Binder design against the Fic protein

The target is the bacterial protein Fic (filamentation induced by cAMP).

Target sequence: MILDTVNTSTPEVTQEVTPEVRLLSVLASEMTRHQLKEALGLKDDEHFRKTYLLPALDAGLIEMTIPDKPCSSKQKYRLTGKGRQVMA

Starting binder sequence: GPSPSEALAAMFRRKLKALEEDEDILSAEDLEAFMGNFADYYGYIPESEEDLRLVRRVFRRKLNQ

Backbone model:
Amino acid sequence: MILDTVNTSTPEVTQEVTPEVRLLSVLASEMTRHQLKEALGLKDDEHFRKTYLLPALDAGLIEMTIPDKPCSSKQKYRLTGKGRQVMA
Amino acid sequence: GPSPSEALAAMFRRKLKALEEDEDILSAEDLEAFMGNFADYYGYIPESEEDLRLVRRVFRRKLNQ
Repeated sequence: MILDTVNTSTPEVTQEVTPEVRLLSVLASEMTRHQLKEALGLKDDEHFRKTYLLPALDAGLIEMTIPDKPCSSKQKYRLTGKGRQVMA
Repeated sequence: GPSPSEALAAMFRRKLKALEEDEDILSAEDLEAFMGNFADYYGYIPESEEDLRLVRRVFRRKLNQ
């Protein structure tokens, strides 16, 4: 009997993954914006920035490794404590 | 006073010059990273051929040192 298959229409583990959560899933240790963009398979820079990077930064899920030099060519991103909790 | 776009363009050029004068060697990857990071933080993307020509000139100057 398959009486407990009612859940097939709403898989709880596959609830809508926001773009920023998808970014968290590819973030290993510390990564540059270029590495993140490549890991997501994105070619459009504005789409990457507006849909993935800025939302993750604004939600406090990732942070810059060099916050006092935001435009540094060595800038990287890492998970915050909140970001790790979202992924836990 | 200058429009917001002109102010951001001036800031972009000033920061590009500061990057050029940093101890780090400017590479194509460094320049792309700077431009991407500037857009991420300030929301400015150089659009004019004049600005793009400036970026390319600074890059070539570092490579010829």

Every structure and outcome here reflects a computational model's picture of the interface, and none is a laboratory measurement.

The first candidate makes the binder substitutions Asp30Glu, Tyr41Arg and Ile45Trp. Asp30 and Tyr41, in the second helix, rest against target Ser73 and Pro70, while Ile45, in the following loop, grazes target Arg49. It is predicted to bind far worse than the starting design, which remains the current lead. No reliable pose emerges, perhaps because arginine poorly replaces an aromatic ring lying against proline.

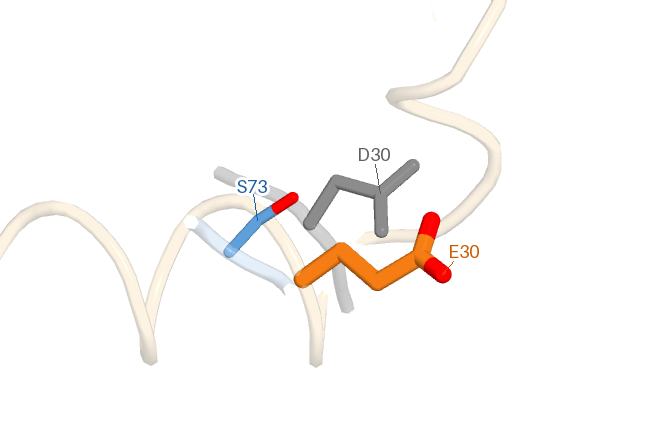
Asp30Glu near target Ser73, with the old side chain gray, the new one orange and target residues blue. The close-ups each come from a single predicted structure, whose polar contacts are dashed; the text goes by what most predictions agree on, which may be fewer bonds.

The second candidate combines Phe34Met, Ala39Phe and Tyr41His, all in the second helix. The original residues contact target Cys71, Arg49 (faintly) and Pro70, respectively. Predicted affinity decreases sharply, and the binder has no dependable placement. Methionine and histidine may cover the target's Pro70–Cys71 loop less well than the larger rings they replace.

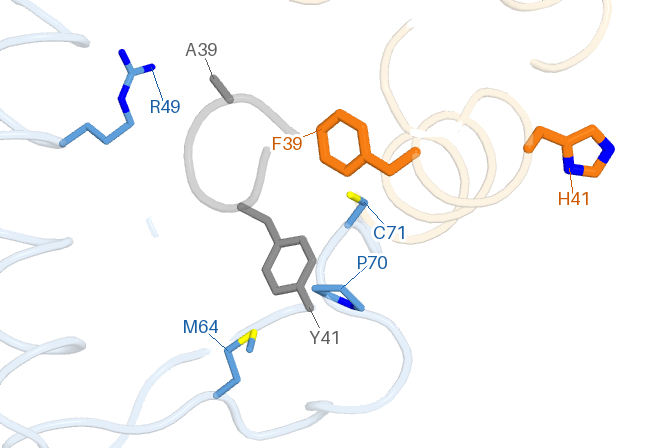
Tyr41His and Ala39Phe overlaid on the earlier pose, with target Arg49, Pro70 and Cys71.

Next come Ala33Arg, Asn37Ser and Ala39Ser. Ala33 sits against target Ser73 and Ala39 brushes target Arg49, while Asn37 touches target Cys71 and hydrogen-bonds to the Ser72 backbone. The candidate scores far below the current lead, without a credible pose. Serine may be too short for that hydrogen bond, and arginine too bulky for alanine's place.

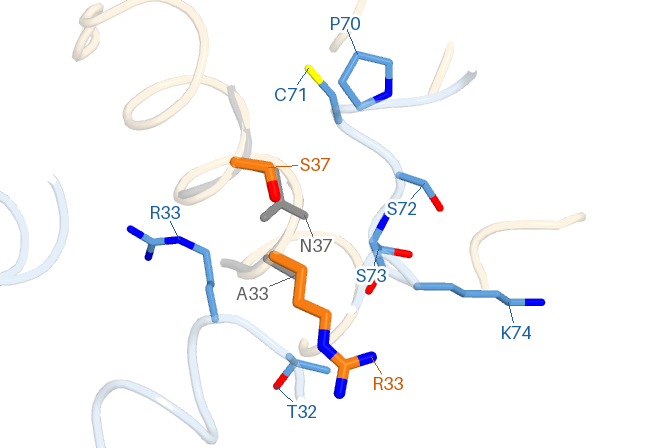
Asn37Ser and Ala33Arg overlaid on the earlier pose, with target Cys71, Ser72 and Ser73.

Ala33Lys, Ala39Arg and Tyr41Glu put charges where the binder meets target Ser73, the edge of Arg49, and Pro70. This version is predicted to bind much worse, and its position is unresolved. Two new positive charges may be unwelcome near a target surface rich in arginine and lysine, and the ring on Pro70 is gone too.

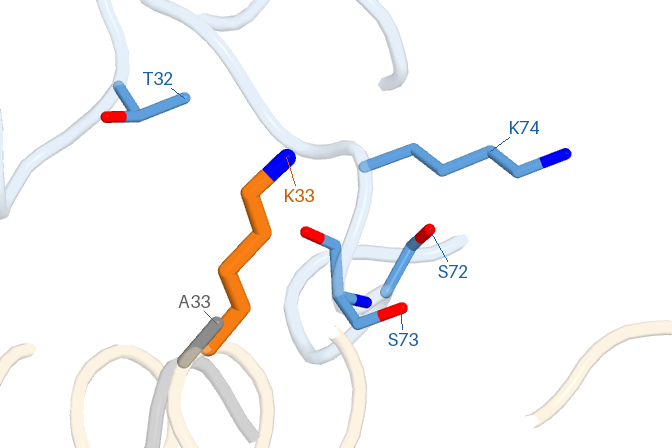
Ala33Lys overlaid on the earlier pose, with target Ser72, Ser73 and Lys74.

The fifth candidate carries Gly36Asp, Asn37Tyr and Ala39Asn. Gly36 and Ala39 lightly touch target Arg33 and Arg49, flanking Asn37 and its bond to the target backbone. Predicted affinity decreases steeply, with no trustworthy complex. An aspartate near arginine looks attractive, but all three side chains grow, and the helix may lie too close to the target to accommodate them.

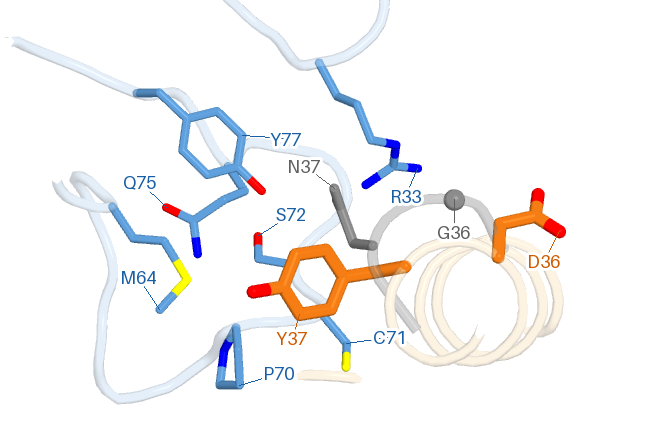
Asn37Tyr and Gly36Asp, with target Arg33, Cys71 and Ser72.

Ala33Val, Phe34Tyr and Ala39Ile enlarge residues that face target Ser73, Cys71 and, more loosely, Arg49. The result scores far below the current lead and yields no convincing pose. Valine and isoleucine branch close to the backbone, which favors a helix less than alanine does and could also crowd the interface.

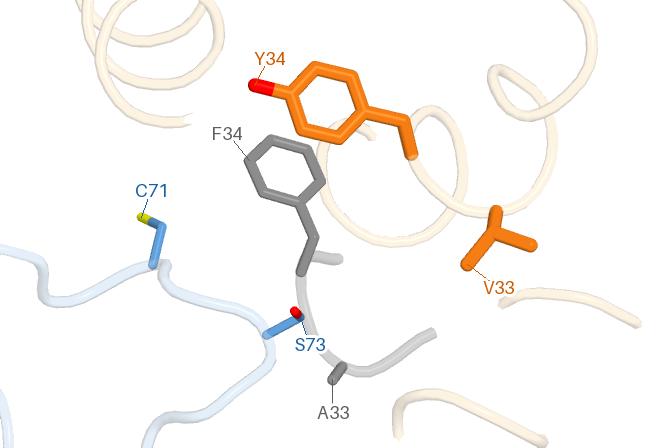
Ala33Val and Phe34Tyr overlaid on the earlier pose, with target Cys71 and Ser73.

The seventh candidate introduces Asp24Ser, Phe34Leu and Phe38Gln. Asp24 is a loop residue with no persistent target contact, whereas both phenylalanines press on target Cys71. Binding is predicted to be far worse, and the model cannot place the binder reliably. Losing two rings probably dismantles much of the nonpolar cradle around the cysteine.

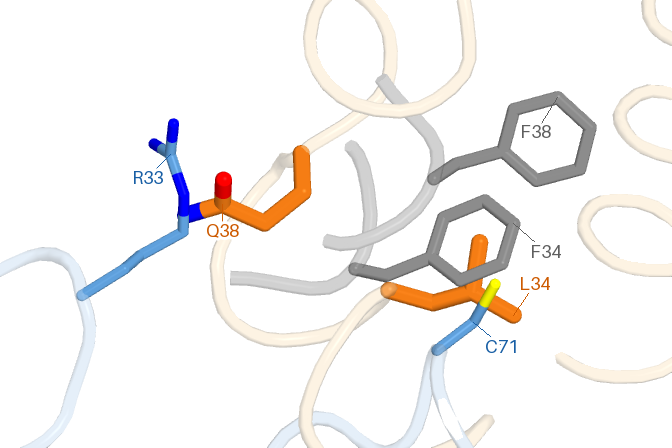
Phe34Leu and Phe38Gln overlaid on the earlier pose, with target Arg33 and Cys71.

Ala33Gln, Asn37Leu and Asp40Ile follow. Besides the residues meeting target Ser73 and the Ser72 backbone, this changes Asp40, which forms a salt bridge with target Arg33 and leans on Leu53. Predicted affinity decreases greatly, leaving no clear binding mode. Leucine and isoleucine resemble the old side chains in size, but cannot supply their hydrogen bond or charge.

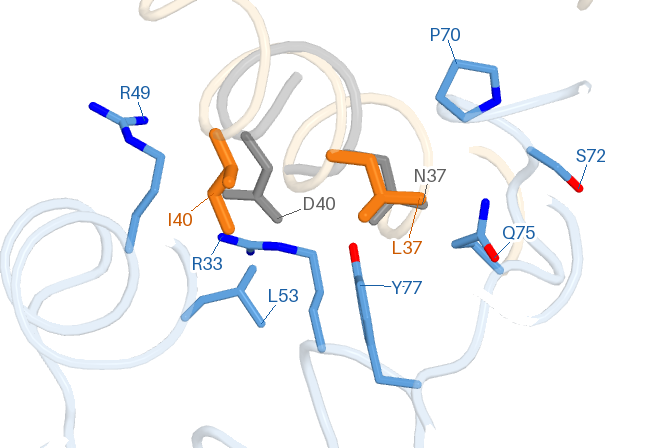
Asp40Ile and Asn37Leu overlaid on the earlier pose, with target Arg33, Leu53 and Ser72.

The ninth candidate joins Ala33Val, beside target Ser73, with Ala39Arg and Ile45Leu, both at the fringe of target Arg49. It scores far below the current lead, again with an uncertain pose. The aromatic residues, Asn37 and Asp40 are all intact, so bulk at the alanine positions is a plausible cause, although Ile45Leu cannot be excluded.

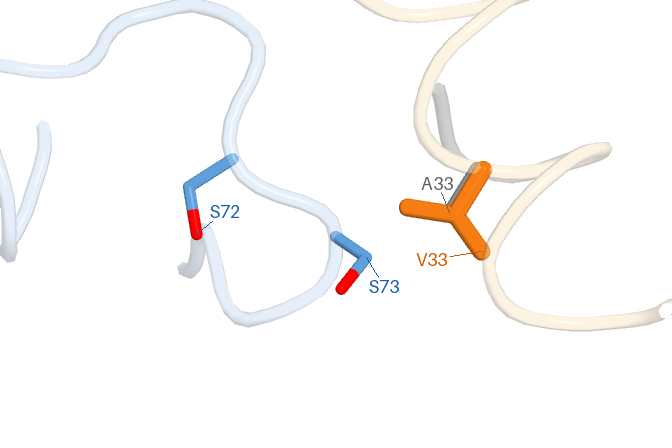
Ala33Val, with target Ser72 and Ser73.

The tenth makes Glu29Ala and Met35Ile in the second helix and Val55Ile in the third. None of the three has a lasting target contact. This candidate is predicted to bind better and becomes the current lead, carrying all three substitutions forward. The new residues also stay off the target, so direct contacts do not explain the gain. Alanine's preference for helices or altered internal packing might contribute.

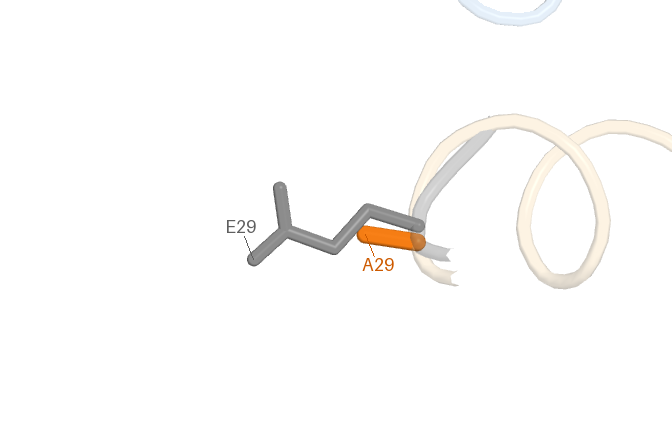
Glu29Ala, with no target residue close enough to be drawn.

On this background, Asn37Ile, Phe38Tyr and Tyr42Met change three residues surrounding target Cys71, including the one bonded to the Ser72 backbone. Predicted affinity decreases sharply, and no reliable arrangement is found. Isoleucine cannot keep that hydrogen bond, and moving a hydroxyl in while taking a ring out may spoil the fit around the cysteine.

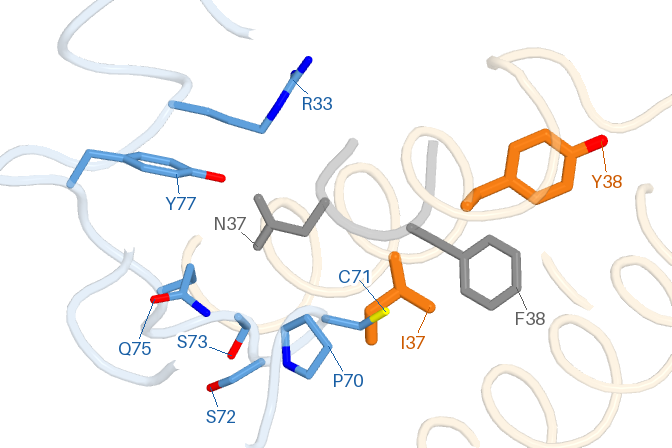
Asn37Ile and Phe38Tyr overlaid on the earlier pose, with target Pro70, Cys71 and Ser72.

The twelfth candidate has Ala33Glu, Asn37Arg and Phe38Tyr, at positions that meet the target's Cys71–Ser73 stretch. It is predicted to bind far worse, with no well-defined pose. Arginine can donate hydrogen bonds, but is probably too long to stand in for asparagine. Position 33 has now held positive, neutral and negative replacements, all larger than alanine, hinting that size matters more than charge.

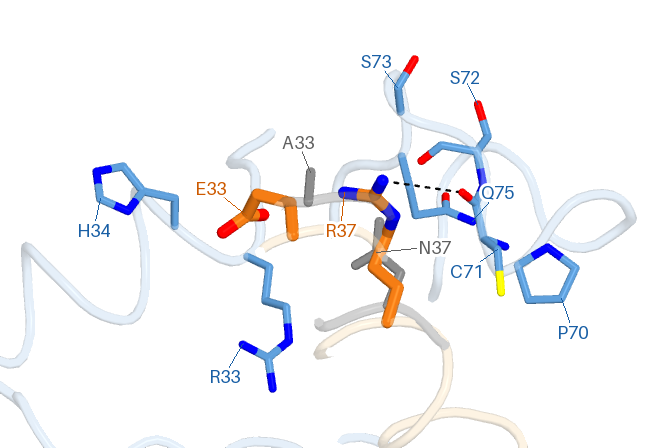
Asn37Arg and Ala33Glu, with target Cys71, Ser72 and Ser73.

Gly36Glu, Phe38Leu and Asp40Leu come next. In the current lead, Gly36 skims target Arg33 and Arg49, Asp40 forms salt bridges with both and touches Leu53, and Phe38 lies on target Cys71. The candidate scores far below the current lead and lacks a dependable pose. A carboxylate at 36 apparently cannot make up for losing both the one at 40 and the ring at 38.

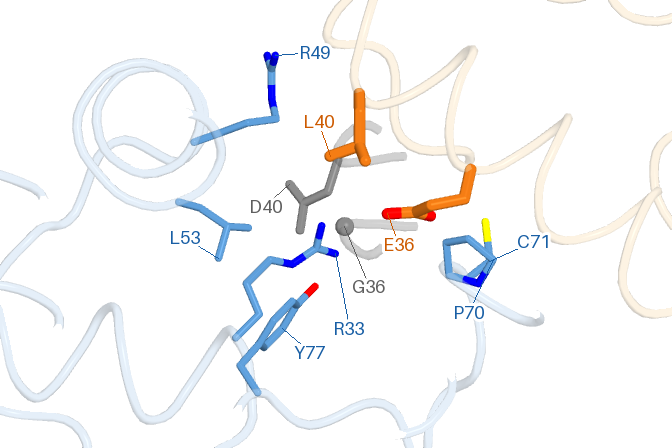
Asp40Leu and Gly36Glu, with target Arg33, Arg49 and Leu53.

The fourteenth candidate tries Asn37Val, Phe38Thr and Tyr41Arg. The first two positions contact target Cys71, with Asn37 also bonded to Ser72, and Tyr41 now covers target Met64 as well as Pro70. Predicted affinity decreases heavily, and the docking is uncertain. The likely cost is a backbone hydrogen bond plus two broad nonpolar surfaces.

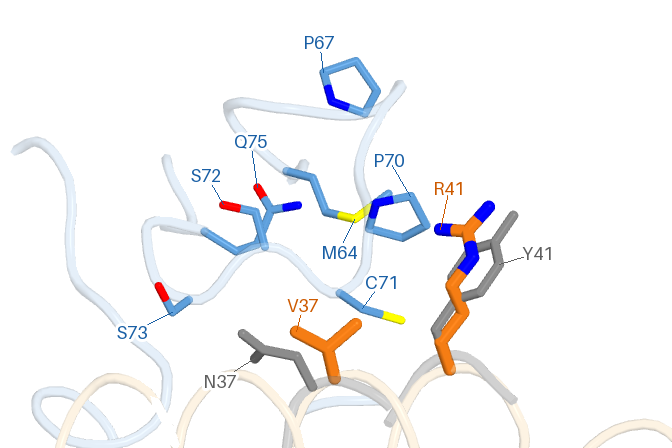
Asn37Val and Tyr41Arg overlaid on the earlier pose, with target Met64, Pro70, Cys71 and Ser72.

Leu26Arg alters a loop residue with no regular target contact, alongside Ala33Lys next to target Ser73 and Asp40Gln at the target's arginine pair. The design is predicted to bind much worse, with no credible placement. Glutamine is polar but cannot form salt bridges, and the added positive charges may be repelled by this basic surface.

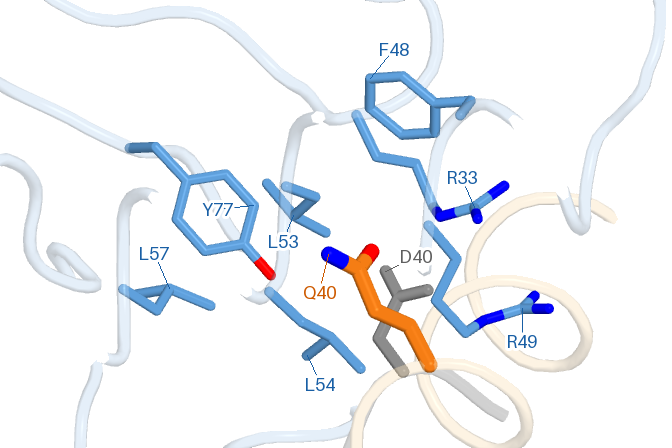
Asp40Gln overlaid on the earlier pose, with target Arg33, Arg49 and Leu53.

The sixteenth candidate combines Glu20Leu and Glu21Asn, in the first helix and without steady target contacts, with Ala39Gly, where alanine grazes target Arg49. Predicted affinity increases, and all three pass into the new current lead. Leu20 and Asn21 remain off the target and Gly39 still only brushes Arg49, but the binder's Gly36 backbone gains a hydrogen bond to that arginine. Removing the methyl group may let Arg49 approach the helix, consistent with the poor results of every candidate enlarging position 39. Its contribution cannot be separated from the other two substitutions, however.

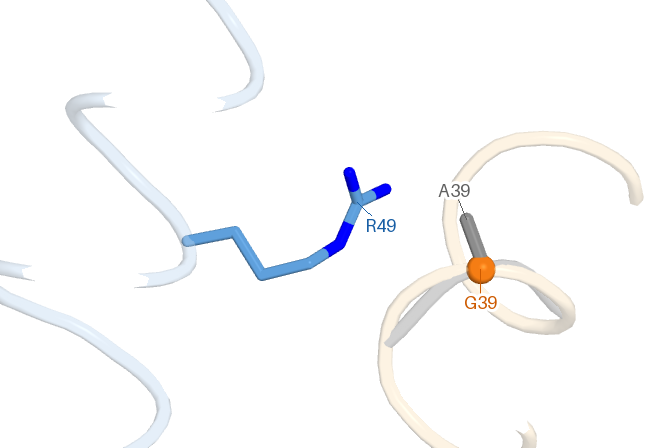
Ala39Gly, with target Arg49.

Asp30Ala, Asp40Glu and Tyr41Asp then change the residues meeting target Ser73, the two arginines with Leu53, and Pro70. This candidate scores far below the current lead, and its pose is unresolved. Keeping the charge at 40 is not enough here: glutamate may overreach, or the lost contacts at 30 and 41 may dominate.

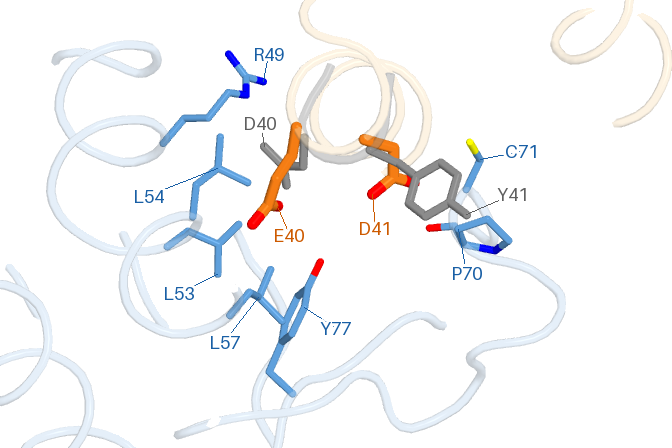
Asp40Glu and Tyr41Asp overlaid on the earlier pose, with target Arg49, Leu53 and Pro70.

The eighteenth candidate makes Met11Leu and Lys62Ile, in the first and third helices without stable target contacts, and Ile45Thr, where isoleucine now rests on target Glu46. It is predicted to bind worse, so the current lead stands. Thr45 merely grazes target Arg49, and binder Asp24 loses a contact it has in the current lead with target Lys74. Gly36 switches its backbone hydrogen bond from target Arg49 to Arg33, while Gly39 gains one to Arg49. These bonds apparently do not offset the lost packing.

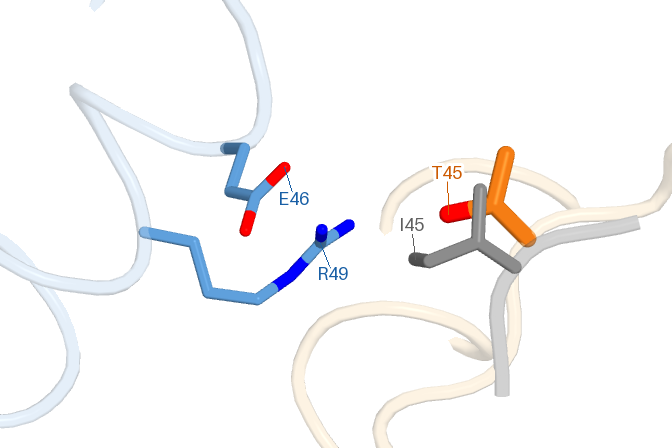
Ile45Thr, with target Glu46 and Arg49.

The nineteenth brings Lys15Phe in the first helix and Ala29Glu, restoring the original glutamate, at positions without persistent target contacts. Ile45Pro accompanies them, replacing the side chain on target Glu46. Predicted affinity decreases, and none is kept. None of the new residues holds a target contact. Binder Gly36 again switches to target Arg33, and the Gly39 and Asp40 backbones bond to Arg49, but Asp40 loses its salt bridge to Arg49 and Asp24 its packing on target Lys74. The resemblance to the previous candidate suggests that Ile45 helps set the binder's position, though neither isolates it.

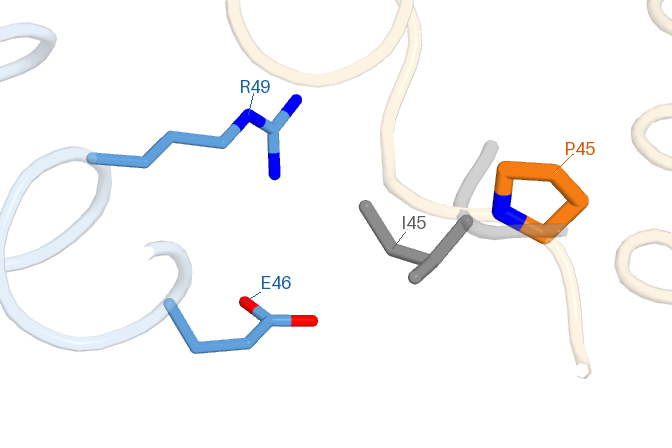
Ile45Pro, with target Glu46 and Arg49.

The best design overall is the sixteenth candidate, carrying Glu20Leu, Glu21Asn, Glu29Ala, Met35Ile, Ala39Gly and Val55Ile. It is predicted to bind far better than the starting design, with a confidently modelled interface.

Final binder sequence: GPSPSEALAAMFRRKLKALLNDEDILSAADLEAFIGNFGDYYGYIPESEEDLRLIRRVFRRKLNQ

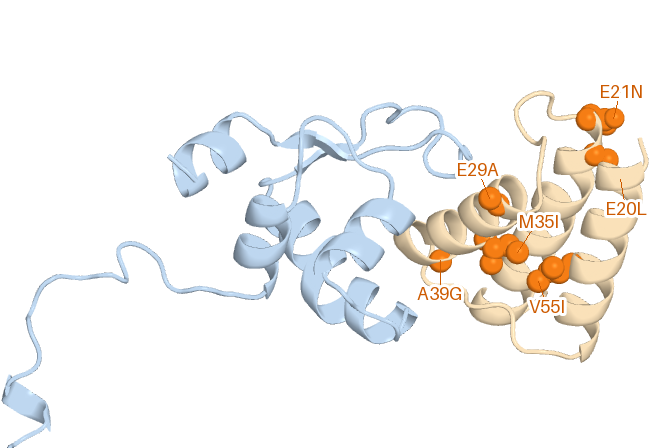
The whole final complex, with the target pale blue, the binder pale orange and side chains that differ from the start as orange spheres.

The predictions favor a binder helix that fits closely against the target's Pro70–Ser73 loop. On the binder, that means aromatic Phe34, Phe38 and Tyr42 around target Cys71, Tyr41 on Pro70, and Asn37 hydrogen-bonding to the Ser72 backbone. They favor short acidic side chains at Asp40, pairing with target Arg33 and Arg49, at Asp24, pairing with Lys74, and at Asp30, beside Ser73. Binder positions 33, 36 and 39 appear best kept small, as alanine, glycine and glycine, with nonpolar Ile45 against target Glu46.

The changes to avoid are enlarging those small residues, replacing the rings, giving up Asn37 or Asp40, and adding positive charge to the contact face. Because substitutions always came in threes, these preferences are inferred from patterns. Both predicted gains preserve the central contacts and change only residues at or beyond the edge of the interface.